Editing a nanobody against a Streptomyces nitrite reductase

The target comes from the large subunit of the NAD(P)H-dependent nitrite reductase of Streptomyces lincolnensis, and may be just one domain of it. The binder is a 118-residue nanobody.

Target sequence: MASGKNRIVRRGNPDDAFAALHVCEDGTLLGAAAINDPHTVRAARRIQERKKRVDPALLADPTTNLRRLAR

Starting nanobody: QVQLVEYGGGSVQAGGYLRLSCVASGSIYSLLSVGWYRQAPGKERELVASITSSGFTYYADSVKGRFTISRDNAKNTVYLQMNSLKPEDTAVYYCAAVRDGPDLEIYWGQGTQVTVSS

Here is the predicted structure of the unmutated complex.
């Protein structure tokens, strides 16, 4: 597995709604954790279940519609 | 439907600079992101920098402060300005674009060699 090539991608504001996404460099989503942001966790789980590869920049960009990426 | 061509590779001495260009056929605004990846011999391809359609930029830690990604929408071109180059930056650099659709599609350029000698 892509151990040693993993990155933490952060979305949102730590003082409010925040998510941390664990991503391989190939765009595979390994996991997600969030505070006050259940929508991001739900979308991330769908992306993971569908085995989609996603550019880390898109995951980090707060304007990205993660639900659309998860389709 | 998306073709990507990289330009600007070459050989430079450490401390030098290069500017790579990635020219896309079609409208670059129809893409969700365009990024630069690199692959050195014997290593896996790694993300260097990416810019999204909203203009959000993302950089690998190894290049932050030295490389800048930007785009010119009129020319359908994404640039990578590489400053303070190090021998460790030696690799084939590939442009990659993510297109929105029923499924996400990733398009790759053919690559351009960057060689940094000490």
């Amino acid at each position: 597995m892509a151990s040693g090539k993993n990155r933490i991608v952060r979305r949102g504001n730590p003082d409010d709604a925040f998510a941390a996404l664990h991503v391989c460099e190939d765009g595979t989503l390994l996991g997600a954790a969030a505070i006050n942001d259940p929508h991001t966790v739900r979308a991330a789980r769908r992306i993971q279940e569908r085995k989609k590869r996603v550019d880390p920049a898109l995951l980090a960009d707060p304007t990205t519609n993660l639900r659309r990426l998860a389709r | 439907q998306v073709q990507l061509v990289e330009y600007g590779g070459g050989s430079v001495q450490a401390g030098g600079y290069l500017r790579l260009s990635c020219v896309a056929s079609g409208s670059i605004y129809s893409l969700l992101s365009v990024g630069w990846y690199r692959q050195a011999p014997g290593k896996e391809r790694e993300l260097v920098a990416s810019i999204t359609s909203s203009g959000f930029t993302y950089y690998a830690d190894s290049v932050k402060g030295r490389f800048t990604i930007s785009r010119d929408n009129a020319k359908n071109t994404v640039y990578l300005q590489m400053n303070s180059l190090k021998p460790e930056d030696t690799a084939v650099y590939y442009c990659a674009a993510v297109r929105d659709g029923p499924d996400l599609e990733i398009y790759w350029g053919q690559g351009t060699q960057v060689t940094v000698s000490s």

The site centres on the target's helical Pro56, Ala57, Leu58 and Ala60, flanked by the loop residues Asp55 and Asp61. The nanobody's CDR1 and CDR2 loops cover this stretch, while CDR3 reaches the target's Arg68 and Leu69. Numbering runs sequentially along each chain, without an antibody scheme.

Every structure and change in binding here is computed, not measured. Each mutant is compared with its parent sequence, the best design up to that point.

1. Does predicted binding go up, go down or stay flat with S54D and L104R? Prediction: far down, with no reliable binding pose. In the parent, the binder's Ser54 in CDR2 hydrogen-bonds to the target's Asp61 and Thr63, and Leu104 in CDR3 rests against the target's Leu69. An aspartate beside Asp61 plausibly brings repulsion, though the arginine could also contribute.

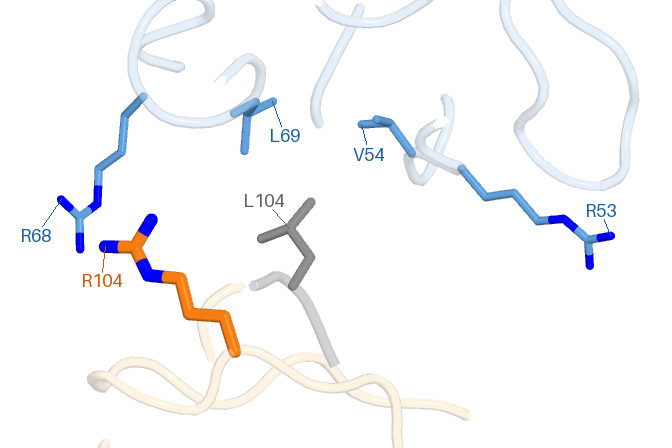
L104R overlaid on the parent's pose near the target's Arg68 and Leu69, with the old side chain gray, the new one orange and target residues blue. In every panel, a dashed line is a polar contact in that particular model; the discussion ignores those that don't recur across predictions.

2. Will L32S, F56H and D100N let the binder engage the target more strongly? Prediction: no, far less strongly, and the mutant cannot be placed with confidence. The parent's Leu32 touches the target's Leu58, its Phe56 covers Ala60, Asp61 and Pro62, and its Asp100 forms a salt bridge with Arg68. Losing nonpolar surface and a charge pair together may simply be too much.

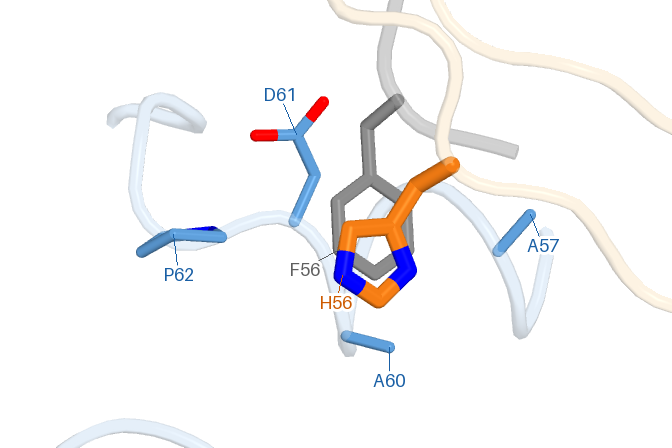
F56H beside the target's Ala60, Asp61 and Pro62.

3. Does the mutant with S33K and S50N gain or lose predicted affinity? Prediction: it loses a great deal, and its pose is uncertain. Both binder serines, one in CDR1 and one in CDR2, hydrogen-bond to the target's Asp55 in the parent. Lysine might seem a natural partner for an aspartate, but longer side chains probably do not fit where these small hydroxyls sit.

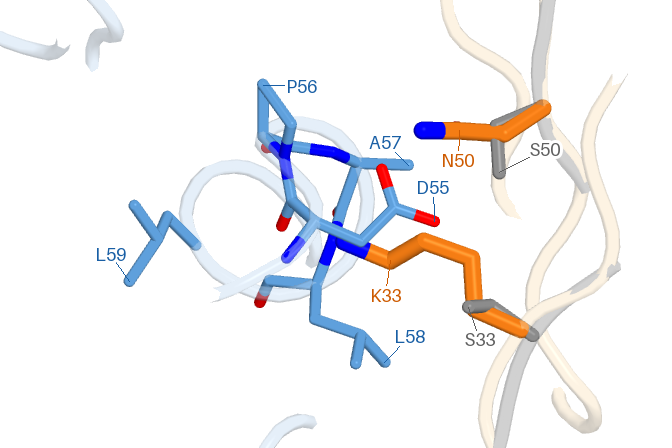
S33K and S50N overlaid on the parent's pose around the target's Asp55 and Leu58.

4. Is Y58F a stronger binder, a weaker binder or no change? Prediction: a stronger binder. The binder's Tyr58 in CDR2 lies against the target's Pro56 and Ala57, and phenylalanine keeps both while adding Arg7, Glu25 and Ala60. Dropping the hydroxyl seems to let the ring settle closer. In the framework, the binder's Glu46 no longer sits near the like-charged Glu25, although the binder's own Asp61 now does, forming a backbone hydrogen bond with it. Y58F joins the parent sequence.

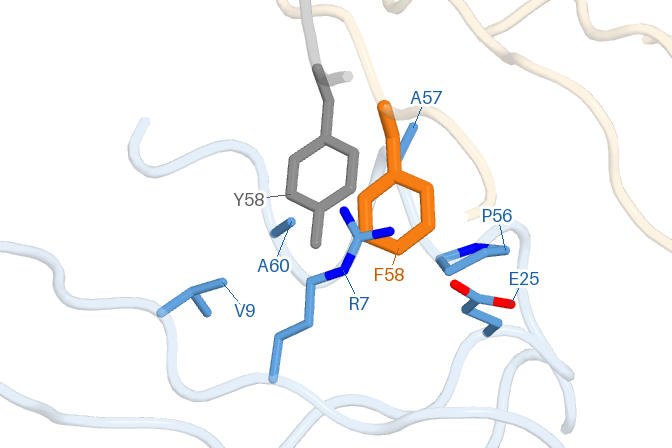
Y58F among the target's Arg7, Glu25, Pro56, Ala57 and Ala60.

5. True or false: a mutant with F56Y and V98L would outperform its parent. Prediction: true, it would bind better. The binder's Tyr56 covers the target's Ala60, Asp61 and Pro62 just as phenylalanine does, while Leu98 in CDR3 only grazes the Leu58 that valine presses against. The binder's Asp61 gains contact with the target's Arg7, but Ser54 loses its bond to Thr63 and Phe58 loses Ala60. These contacts do not clearly explain the gain. Both edits carry forward.

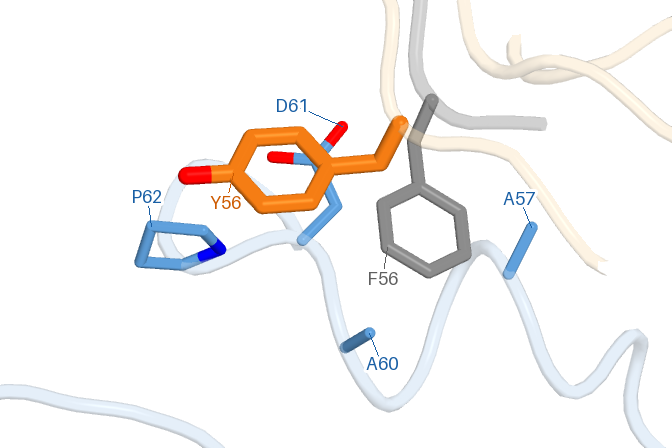
F56Y beside the target's Ala60, Asp61 and Pro62.

6. Up, down or flat: what does L104I do to predicted binding? Prediction: about flat. The binder's Leu104 sits against the target's Leu69, whereas isoleucine only brushes Arg68 and Leu69. Close packing here appears to be worth little, and the parent keeps its leucine.

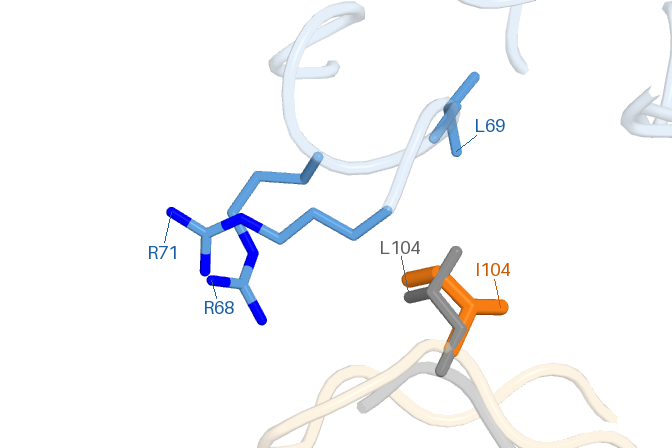
L104I near the target's Arg68, Leu69 and Arg71.

7. Will L32Y, F58I and D103Q tighten the binder's hold? Prediction: no, they weaken it greatly and leave no dependable pose. Tyrosine adds bulk where the binder's Leu32 meets the target's Leu58, and isoleucine removes the ring that spans Arg7, Glu25, Pro56 and Ala57. The binder's Asp103 hardly reaches the target's Arg71, so the first two edits are the likelier causes.

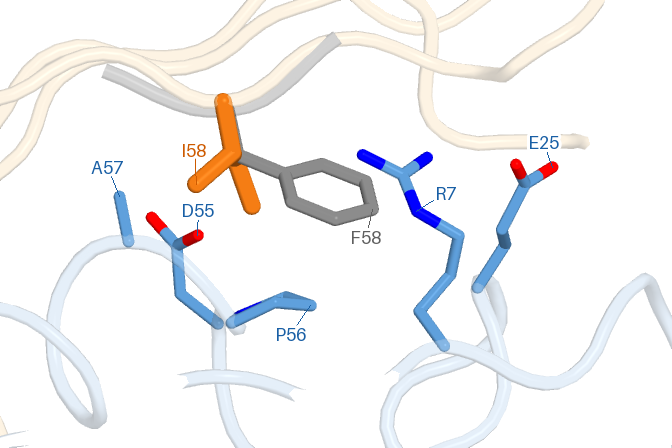
F58I overlaid on the parent's pose near the target's Arg7, Glu25, Pro56 and Ala57.

8. Do Y29F and Y56F gain or lose affinity relative to the parent? Prediction: they lose heavily, with no trustworthy pose. The binder's Tyr29 in CDR1 has no lasting target contact, and Y56F restores a ring that covers the target's Ala60, Asp61 and Pro62 in earlier designs. The contacts do not account for this drop. Tyr29 might help shape its loop, or Tyr56 might matter more alongside Leu98.

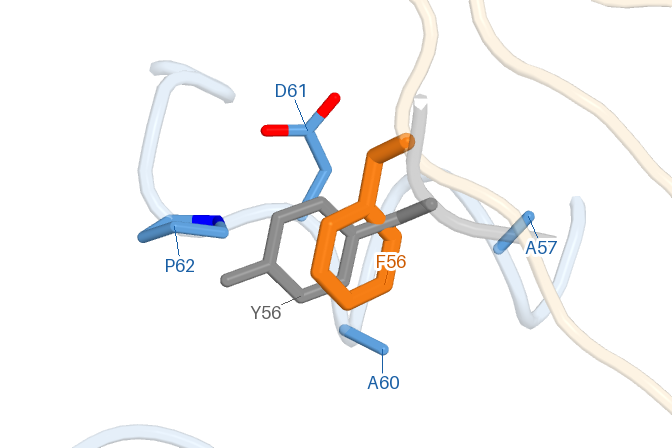
Y56F beside the target's Ala60, Asp61 and Pro62.

9. Where does the mutant with L31I, T57D and L104K belong: stronger, weaker or unchanged? Prediction: stronger. Binder position 31 stays clear of the target, and 57 still just skims Ala57. Lys104 trades the Leu69 contact for a hydrogen bond to the target's Arg68 backbone, despite the nearby positive charges of Arg68 and Arg71. The binder's Gly101 loses its backbone bond to Arg68, while Phe58 gains the target's Val9. The new contacts may explain the gain, but no edit is tested alone. All three enter the parent sequence.

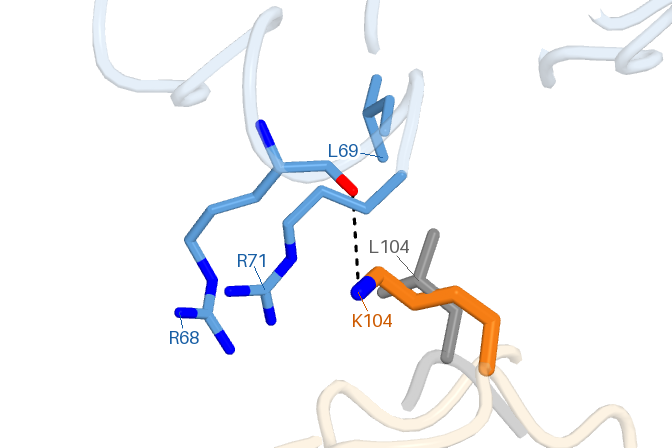
L104K near the target's Arg68, Leu69 and Arg71.

10. True or false: T52Y with K104M would beat the parent. Prediction: false, it would fall far short and has no convincing pose. The parent's Thr52 in CDR2 nestles against the target's Ala57, Leu58 and Asp61 and hydrogen-bonds to that aspartate, so a tyrosine ring probably crowds the spot. Methionine also cannot make Lys104's side-chain hydrogen bonds.

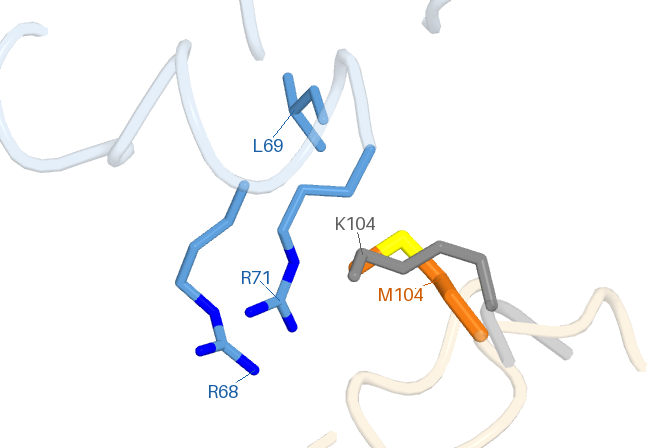
K104M overlaid on the parent's pose near the target's Arg68, Leu69 and Arg71.

11. Does G101Y move predicted binding up, down or not at all? Prediction: it stays roughly level. The binder's Gly101 in CDR3 is only marginally in touch with the target's Arg68 and Arg71, and tyrosine finds no stable partner. Lys104 is no longer close to Arg68's charge, with no evident benefit. The ring presumably points away from the target, and the parent stands.

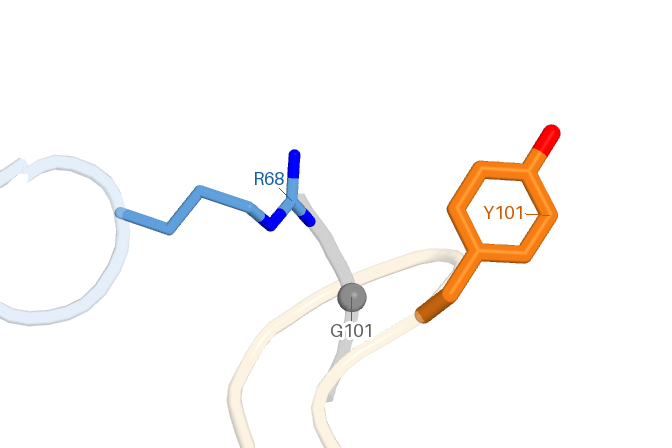
G101Y near the target's Arg68.

12. Will Y56K and K104W make the binder engage more strongly? Prediction: no, much less strongly. The binder's Lys56 still touches the target's Ala60 and Asp61 but misses Pro62, which tyrosine covers. Trp104 leans on Leu69 in place of bonding to the Arg68 backbone, and Phe58 loses Val9. Aromatic rings stack well on proline, so the missing ring at 56 is a plausible part of the loss.

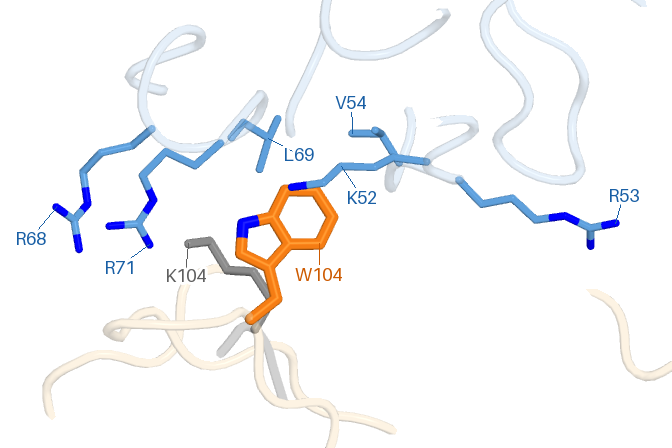
K104W near the target's Arg68, Leu69 and Arg71.

13. Is affinity gained or lost with D57I, L98T and K104L? Prediction: it is lost. The binder's Ile57 drifts from the target's Ala57, Thr98 makes firmer contact with Leu58, and Leu104 returns to Leu69, giving up the bond to Arg68. The binder's Phe58 regains Ala60 but loses Val9, and its Asp61 loses contact with Arg7. The added packing apparently does not repay these losses.

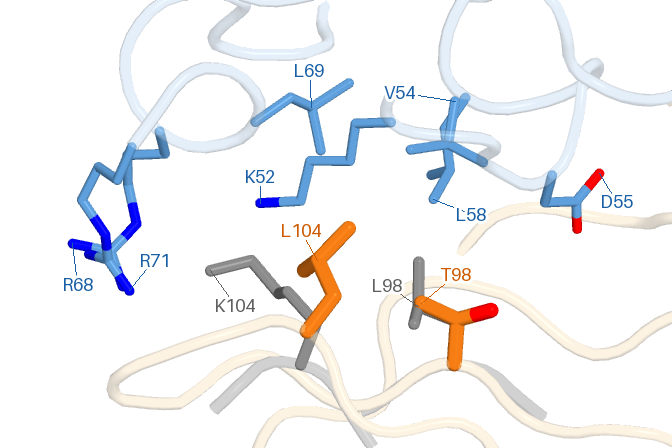
K104L and L98T near the target's Leu58, Arg68 and Leu69.

14. Stronger, weaker or no change: how does the mutant with L32W, F58Q and K104D sort? Prediction: far weaker, without a credible pose. Tryptophan is much bulkier than the binder leucine that meets the target's Leu58, and glutamine replaces the ring spanning Arg7, Val9, Glu25, Pro56 and Ala57. Aspartate could complement the target's arginines, but cannot donate a hydrogen bond to Arg68's backbone. Any of the three could be responsible.

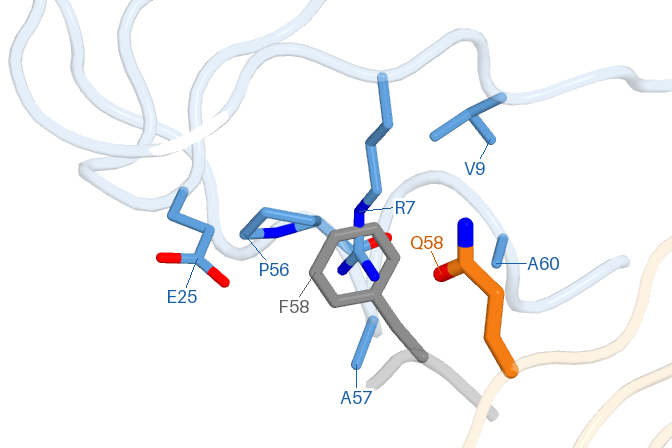
F58Q among the target's Arg7, Val9, Glu25, Pro56 and Ala57.

15. True or false: T52W would outperform the parent. Prediction: false, it would bind far worse, and no pose is well supported. This single edit swaps the binder threonine that fits against the target's Ala57, Leu58 and Asp61 for a large ring and removes its hydroxyl. Together with the T52Y mutant, it suggests there is little spare room here.

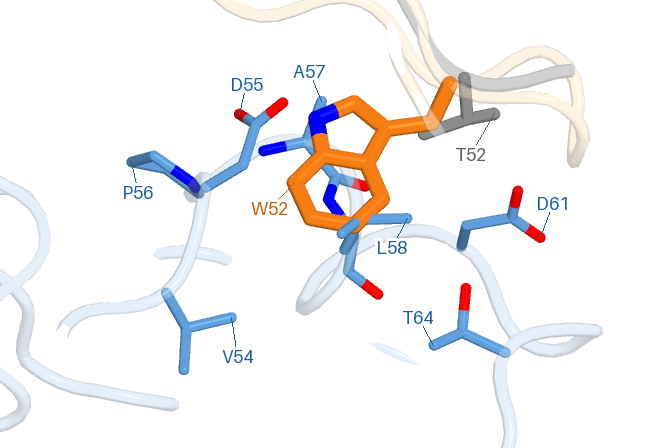
T52W overlaid on the parent's pose near the target's Ala57, Leu58 and Asp61.

16. Up, down or flat: how does S54R affect predicted binding? Prediction: essentially flat. The binder's Ser54 hydrogen-bonds to the target's Asp61, while arginine lies against it without forming a salt bridge. Lys104 also ends up farther from the target's Arg71. The serine's bond appears replaceable, and the parent sequence is retained.

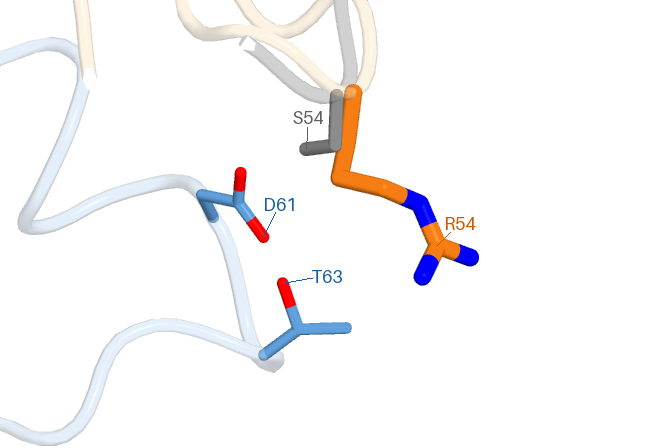
S54R near the target's Asp61 and Thr63.

The best design overall is mutant 9, carrying L31I, F56Y, T57D, Y58F, V98L and L104K. It is predicted to bind far better than the starting nanobody, with a confidently modelled interface.

Final sequence: QVQLVEYGGGSVQAGGYLRLSCVASGSIYSILSVGWYRQAPGKERELVASITSSGYDFYADSVKGRFTISRDNAKNTVYLQMNSLKPEDTAVYYCAALRDGPDKEIYWGQGTQVTVSS

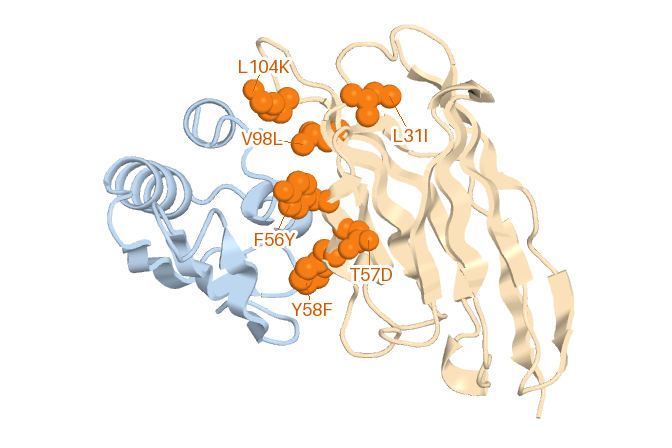
The final complex, with the target pale blue, the binder pale orange and side chains that differ from the start as orange spheres.

What does this target want from a binder? The predictions favor aromatic rings in CDR2: phenylalanine at 58, reaching from the target's Pro56 and Ala57 to Arg7, Val9 and Glu25, and tyrosine at 56, over Ala60 to Pro62. Between them, they favor small hydroxyl side chains, with the binder's Ser33 and Ser50 bonding to the target's Asp55 and Thr52 to its Asp61. The binder's Leu32 covers the target's Leu58. At the edges, the favored design pairs its framework Asp61 with Arg7, and offers Arg68 both Asp100 for a salt bridge and Lys104 for a bond to the backbone.

The clearest thing to avoid is a large ring at binder position 52. Mutants that replace Leu32, enlarge Ser33 and Ser50, remove the ring at 58, or put histidine or lysine at 56 or an acid at 54 are also predicted to bind poorly, though those edits always come with others. Tyrosine at 101 and arginine at 54 are tolerated but bring no predicted gain.